# Nanobody mutations against the thioesterase THEM4

The target was acyl-coenzyme A thioesterase THEM4 from Actinomycetes. Its site lay on β-strands spanning roughly glutamine, glutamate, phenylalanine, asparagine and arginine side chains, with a loop glutamate alongside. All structures and binding effects below were computed, and none was measured.

Target sequence: MQARRSGEGVDAQHVFDKRHVGAPGIAHGGAVATVVDDLFGFLLYVVGELAVTRNLNVEYLAPVRLGVPYQCQAELAQRERRKLFMNARVKDQGGLVVVTARALFLTVDVAHFGDEGAATFDMLRRR

Starting nanobody: QVQLVESGGGSVQAGGSLRLSCAASGNIPYIKYMGWFRQGPGKEREGVASIRLSTGNTYYTDSVKGRFTISQDNAKNTIYLQMNSLKPEDTAMYFCAGDAFSSDDVLSPWSYDYWGRGTQVTVSS

Numbering is sequential along each chain, and residues belong to the binder unless assigned to the target. Positions 27–33 lay in CDR1, 52–53 in CDR2 and 99–114 in CDR3. The starting nanobody was the first lead.

## Step 1: glutamine in place of Tyr30, tryptophan in place of Phe101, aspartate in place of Ser102, asparagine in place of Tyr114

Tyr30 packed against target Phe85–Asn87, Arg102 and Ala103, and Phe101 against target Gln73–Glu75 and Asn87–Arg89. Ser102 hydrogen-bonded to target Glu8 and Glu75, while Tyr114 grazed target Arg102. Predicted affinity fell sharply, and no reliable pose emerged. Aspartate may have repelled the glutamates, compounding the changes to both packing rings.

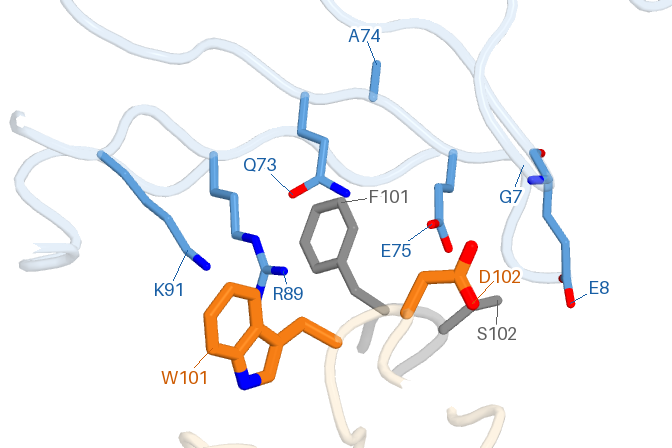
Trp101 and Asp102 overlaid on the earlier pose near target Glu8, Glu75 and Arg89, with old side chains gray, new ones orange and target residues blue. The close-ups each come from a single predicted structure, whose polar contacts are dashed; the text follows the consensus of the predictions, so the two can differ.

## Step 2: histidine in place of Tyr30, serine in place of Arg52, leucine in place of Ala100, tyrosine in place of Phe101

Beside the packing rings at 30 and 101, Arg52 formed a salt bridge with target Glu8, and Ala100's backbone bonded to target Asn87. The variant ranked far lower, with its placement uncertain. Serine cannot form a salt bridge, which possibly contributed.

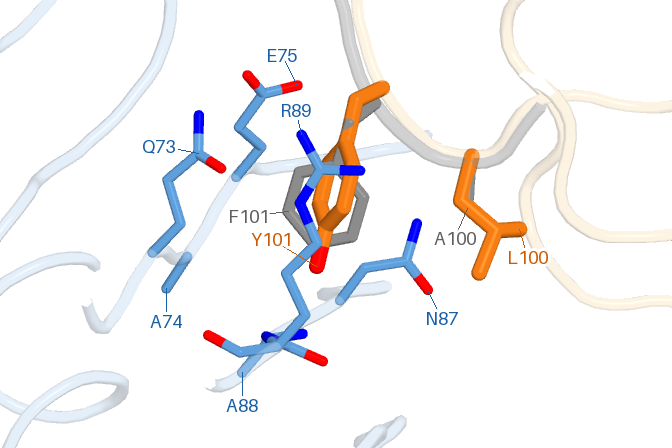
Tyr101 and Leu100 overlaid on the earlier pose near target Glu75 and Asn87.

## Step 3: lysine in place of Asn27, aspartate in place of Tyr30, lysine in place of Arg52

Asn27 brushed target Arg102, Tyr30 lay across the strands, and Arg52 paired with target Glu8. Computed binding went down steeply, leaving no dependable pose. Lysine preserved the charge at 52, but small, charged aspartate probably replaced the ring poorly.

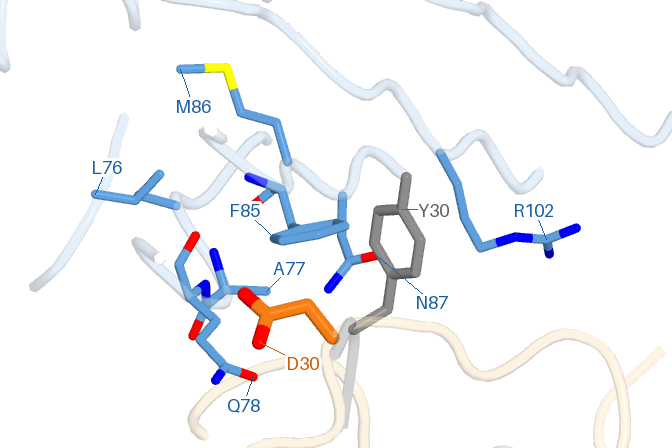
Asp30 overlaid on the earlier pose near target Phe85, Asn87 and Arg102.

## Step 4: valine in place of Ile28, phenylalanine in place of Tyr30, leucine in place of Ala100

Ile28 had no steady contact, while Tyr30 and Ala100 both bonded to target Asn87 through their backbones. The combination was predicted to be severely damaging and could not be placed reliably. The starting contacts did not explain so large a loss.

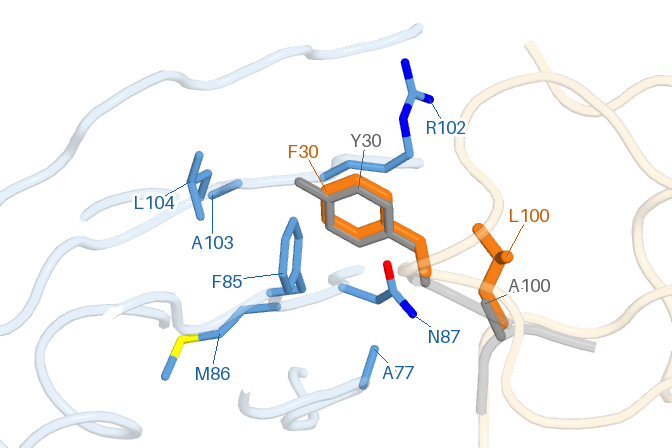
Phe30 and Leu100 near target Phe85, Asn87 and Arg102.

## Step 5: lysine in place of Tyr30, phenylalanine in place of Ala100, asparagine in place of Ser102

Tyr30 and Ala100 held target Asn87, and Ser102 bridged target Glu8 and Glu75. Predicted affinity was much lower, with no settled pose. Lysine may have been unwelcome beside target Arg102.

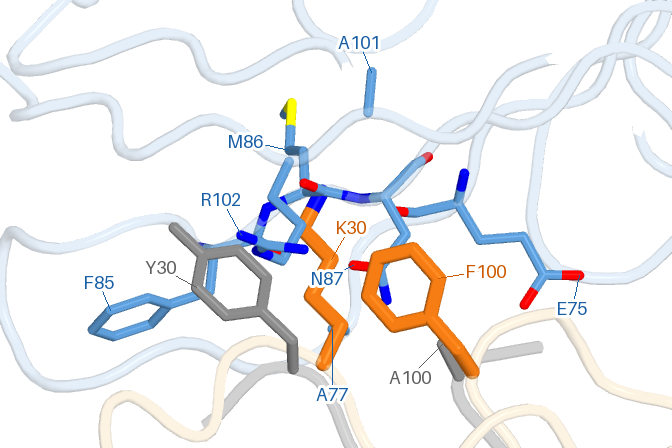
Lys30 and Phe100 overlaid on the earlier pose near target Asn87 and Arg102.

## Step 6: alanine in place of Pro29, leucine in place of Tyr30, arginine in place of Lys32, glutamine in place of Phe101

Pro29 rested on target Phe85, and Tyr30 and Phe101 covered the strands. Lys32 formed salt bridges with target Glu8 and Glu75. This design ranked far lower and lacked a credible pose, plausibly because both flat packing surfaces were gone.

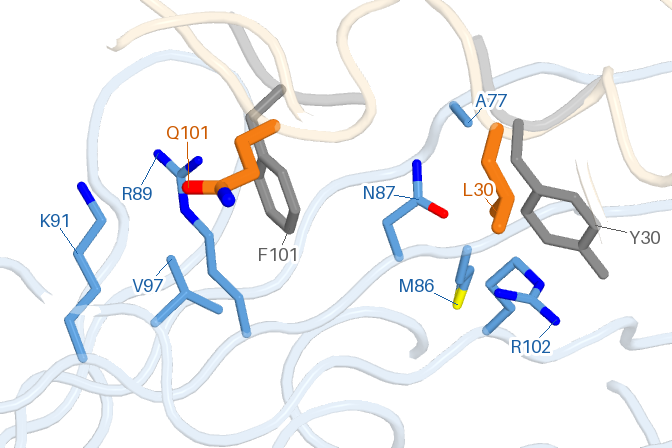
Gln101 and Leu30 overlaid on the earlier pose near target Asn87, Arg89 and Arg102.

## Step 7: glutamate in place of Arg52, alanine in place of Ser102

Both original residues engaged target Glu8, and Ser102 also reached target Glu75. Predicted affinity fell heavily, and the pose became uncertain. Reversing a charge and removing a hydroxyl probably left this acidic patch poorly matched.

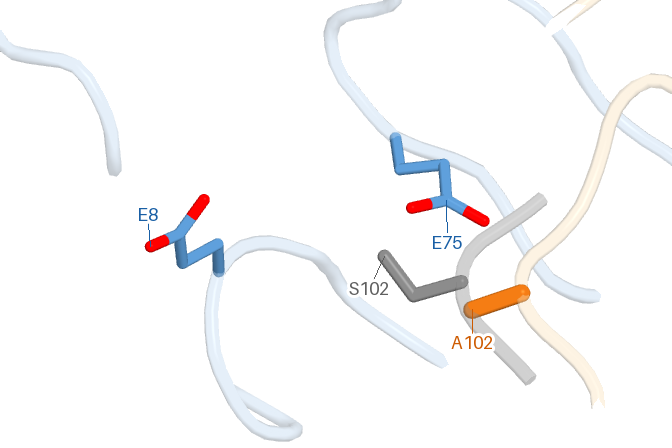
Ala102 beside target Glu8 and Glu75.

## Step 8: phenylalanine in place of Tyr30, leucine in place of Asp99, aspartate in place of Ser111

Tyr30 packed around target Phe85 and Arg102, whereas Asp99 and Ser111 had no steady contacts. Predicted affinity rose, and this variant became the current lead.

Phe30 kept tyrosine's contacts, Leu99 and Asp111 gained none, and Lys32 lost a hydrogen bond to the backbone of target Leu76. The contacts did not explain the gain, although the CDR3 mutations might have influenced loop shape.

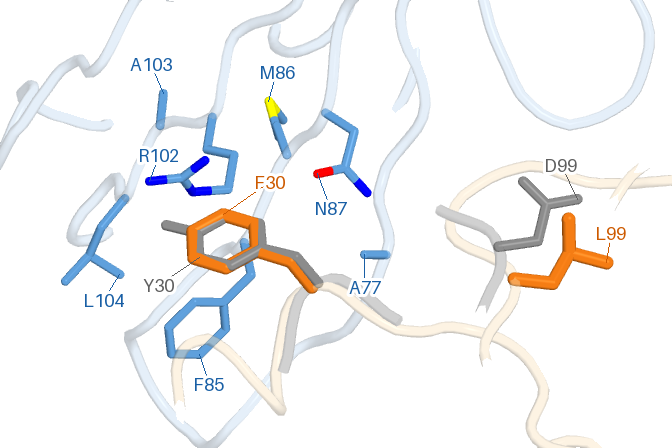
Phe30 and Leu99, with target Phe85, Asn87 and Arg102.

## Step 9: glycine in place of Pro29, valine in place of Ile31, leucine in place of Phe101

Pro29 lay against target Phe85, Ile31's backbone bonded to target Gln78, and Phe101 spanned neighboring strands. Computed binding went down.

Val31 kept its bond, but Gly29 only skimmed the surface and Leu101 lost target Gln73, Ala74 and Ala88. Ser102 also lost its hydrogen bond to target Glu8. Reduced packing and a more flexible CDR1 were plausible causes.

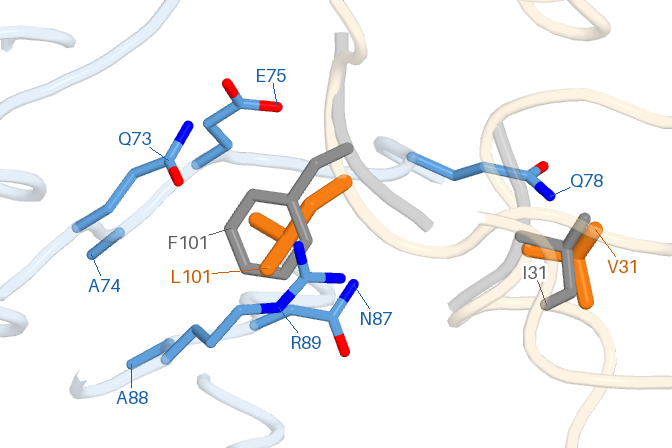
Leu101 and Val31 near target Glu75, Gln78 and Asn87.

## Step 10: tyrosine in place of Ile28, threonine in place of Lys32, glutamine in place of Leu53

Ile28 and Leu53 grazed target Gln78, while Lys32 paired with target Glu8 and Glu75. The variant ranked far below the current lead.

Tyr28 and Gln53 engaged target Gln78, and Arg52 gained a salt bridge to target Glu75. These apparently could not compensate for short, neutral Thr32 losing the lysine's bridges and Ser102 letting go of target Glu8.

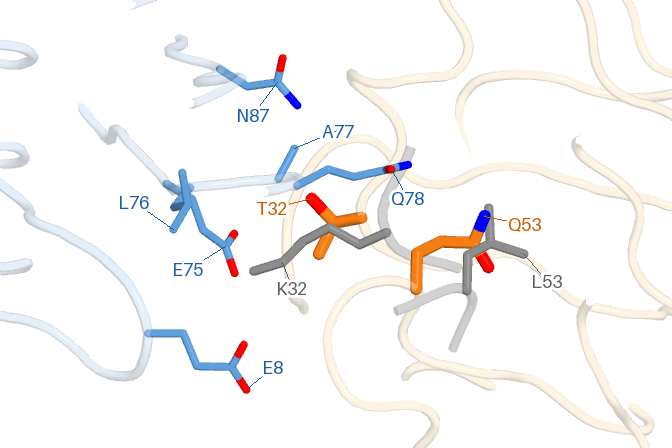
Thr32 and Gln53 near target Glu8, Glu75 and Gln78.

## Step 11: tyrosine in place of Phe30, leucine in place of Ala100

Phe30 packed across the strands and, like Ala100, bonded to target Asn87 through its backbone. The pair was predicted to be advantageous and was carried forward.

Tyr30 added a hydrogen bond to the backbone of target Ala103, Leu100 kept alanine's bond, and Lys32 regained its bond to target Leu76. The added bonds may have helped, but neither mutation was tested alone.

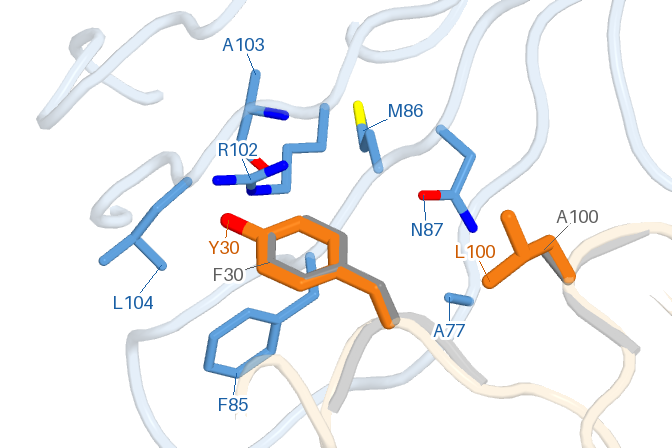
Tyr30 and Leu100 near target Asn87 and Ala103.

## Step 12: leucine in place of Tyr30, asparagine in place of Tyr33, glutamine in place of Leu53, threonine in place of Ser102

Tyr30 packed broadly and Ser102 bonded to the target glutamates, while Tyr33 and Leu53 lightly touched target Glu8 and Gln78, respectively. Predicted affinity was far lower, with no trustworthy pose. Leucine lacked the flat ring, and threonine's methyl may have crowded the serine site.

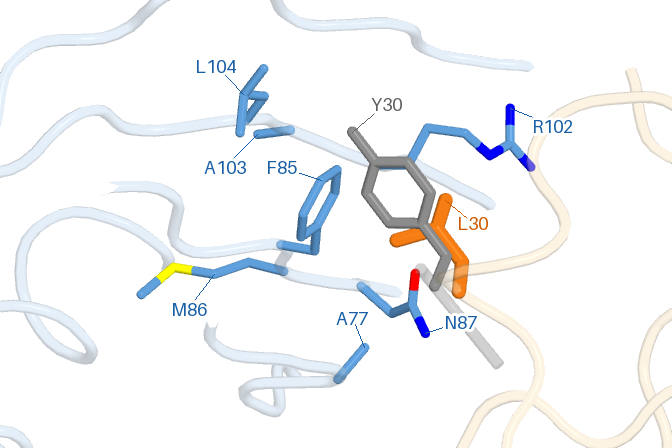
Leu30 near target Phe85, Asn87 and Arg102.

## Step 13: valine in place of Ile28, phenylalanine in place of Tyr30, valine in place of Ile31, asparagine in place of Asp105

Ile28 brushed target Gln78, and Ile31's backbone bonded to it. Tyr30 packed on the strands and bonded to target Ala103, while Asp105 had no steady partner. Computed binding went up, giving a new lead.

Phe30 lost the bond to target Ala103 and the other positions' contacts were unchanged, leaving the gain unexplained. Removing a negative charge may have suited the acidic patch. The lead now held every mutation from step 4, suggesting that their effect depended on the surrounding sequence.

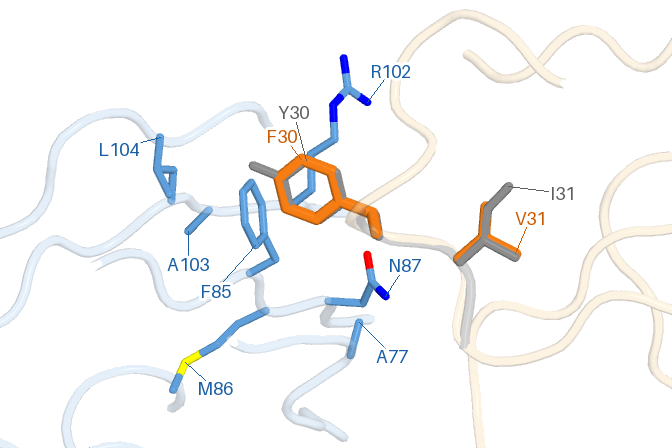
Phe30 and Val31, with target Phe85, Asn87 and Ala103.

## Step 14: tyrosine in place of Val31, isoleucine in place of Leu53, tyrosine in place of Phe101

Val31 bonded to target Gln78, Leu53 grazed it, and Phe101 covered target Gln73–Glu75 and Asn87–Arg89. Predicted affinity fell markedly.

Tyr31 kept the backbone bond and Ile53 packed on target Gln78. Tyr101 bonded to the backbones of target Ala88 and Arg89 but stopped packing on target Ala74 and Ala88. Asn27 and Pro29 lost contacts, suggesting that the added bulk shifted CDR1.

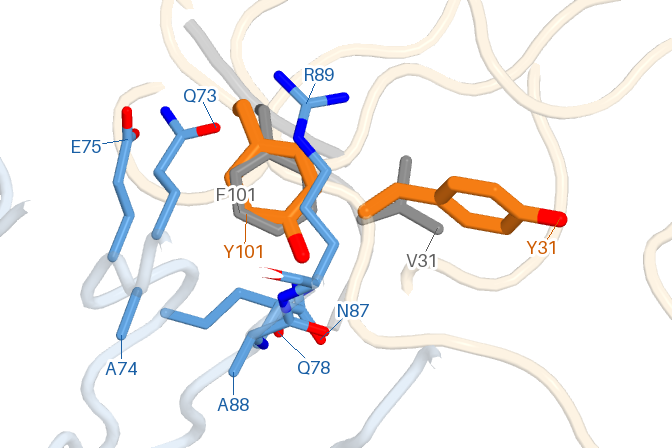
Tyr101 and Tyr31 near target Gln78, Ala88 and Arg89.

## Step 15: aspartate in place of Phe30, lysine in place of Arg52, glycine in place of Leu53, lysine in place of Phe101

The phenylalanines supplied broad packing, Arg52 paired with target Glu8, and Leu53 skimmed target Gln78. The set was predicted to be highly damaging, and no convincing pose remained. Charged groups probably suited the ring sites poorly.

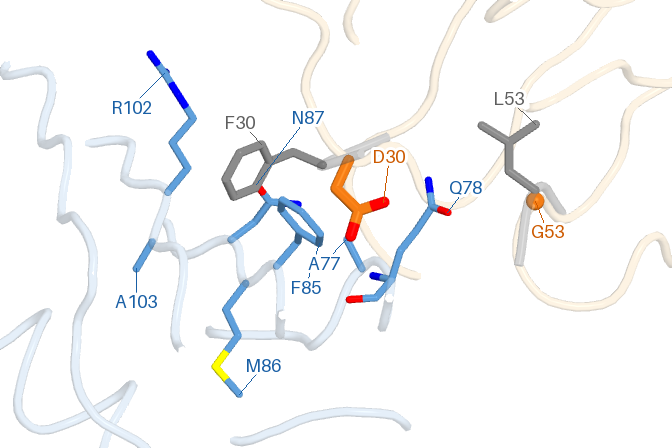
Asp30 and Gly53 overlaid on the earlier pose near target Gln78, Phe85 and Asn87.

## Step 16: methionine in place of Arg52, alanine in place of Phe101

Arg52 bridged to target Glu8, and Phe101 lay over the strands. Computed binding dropped steeply, without a reliable pose. Losing a charge and a ring together probably weakened both anchors.

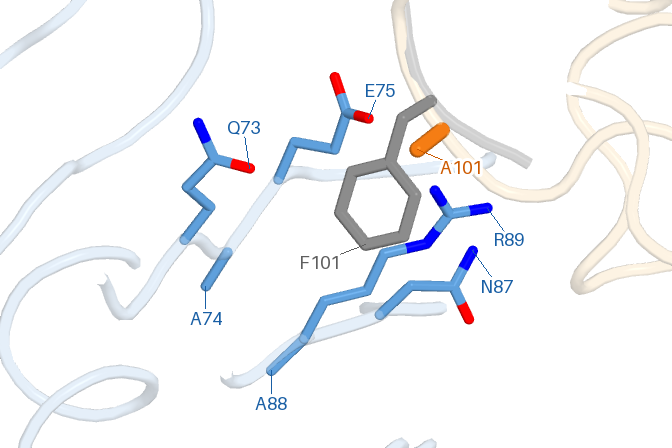
Ala101 near target Glu75, Asn87 and Arg89.

## The final design and the target's preferences

The step 13 design was best overall and ranked far higher than the start, with a confidently predicted interface. It carried Val28, Phe30, Val31, Leu99, Leu100, Asn105 and Asp111.

Final sequence: QVQLVESGGGSVQAGGSLRLSCAASGNVPFVKYMGWFRQGPGKEREGVASIRLSTGNTYYTDSVKGRFTISQDNAKNTIYLQMNSLKPEDTAMYFCAGLLFSSDNVLSPWDYDYWGRGTQVTVSS

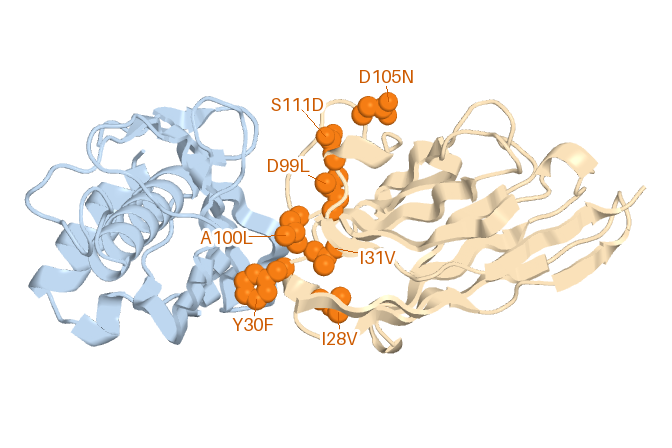
The whole final complex, with the target pale blue, the binder pale orange and side chains differing from the start as orange spheres.

Because mutations always came in groups, single-position preferences remained inferences. The predictions favored aromatic rings on either side of target Asn87: phenylalanine or tyrosine at 30, and phenylalanine at 101. They also favored Lys32, Arg52 and the small hydroxyl of Ser102 facing the acidic patch of target Glu8 and Glu75. Pro29 packed on target Phe85, while backbone bonds ran from 29 and 31 to target Gln78 and from 30 and 100 to target Asn87.

The predictions argued against non-aromatic residues at 30 or 101, larger rings at 101, and any of the tested replacements of Lys32, Arg52 or Ser102, especially acidic ones. The favored designs kept these anchors while varying side chains that had little direct contact with the target.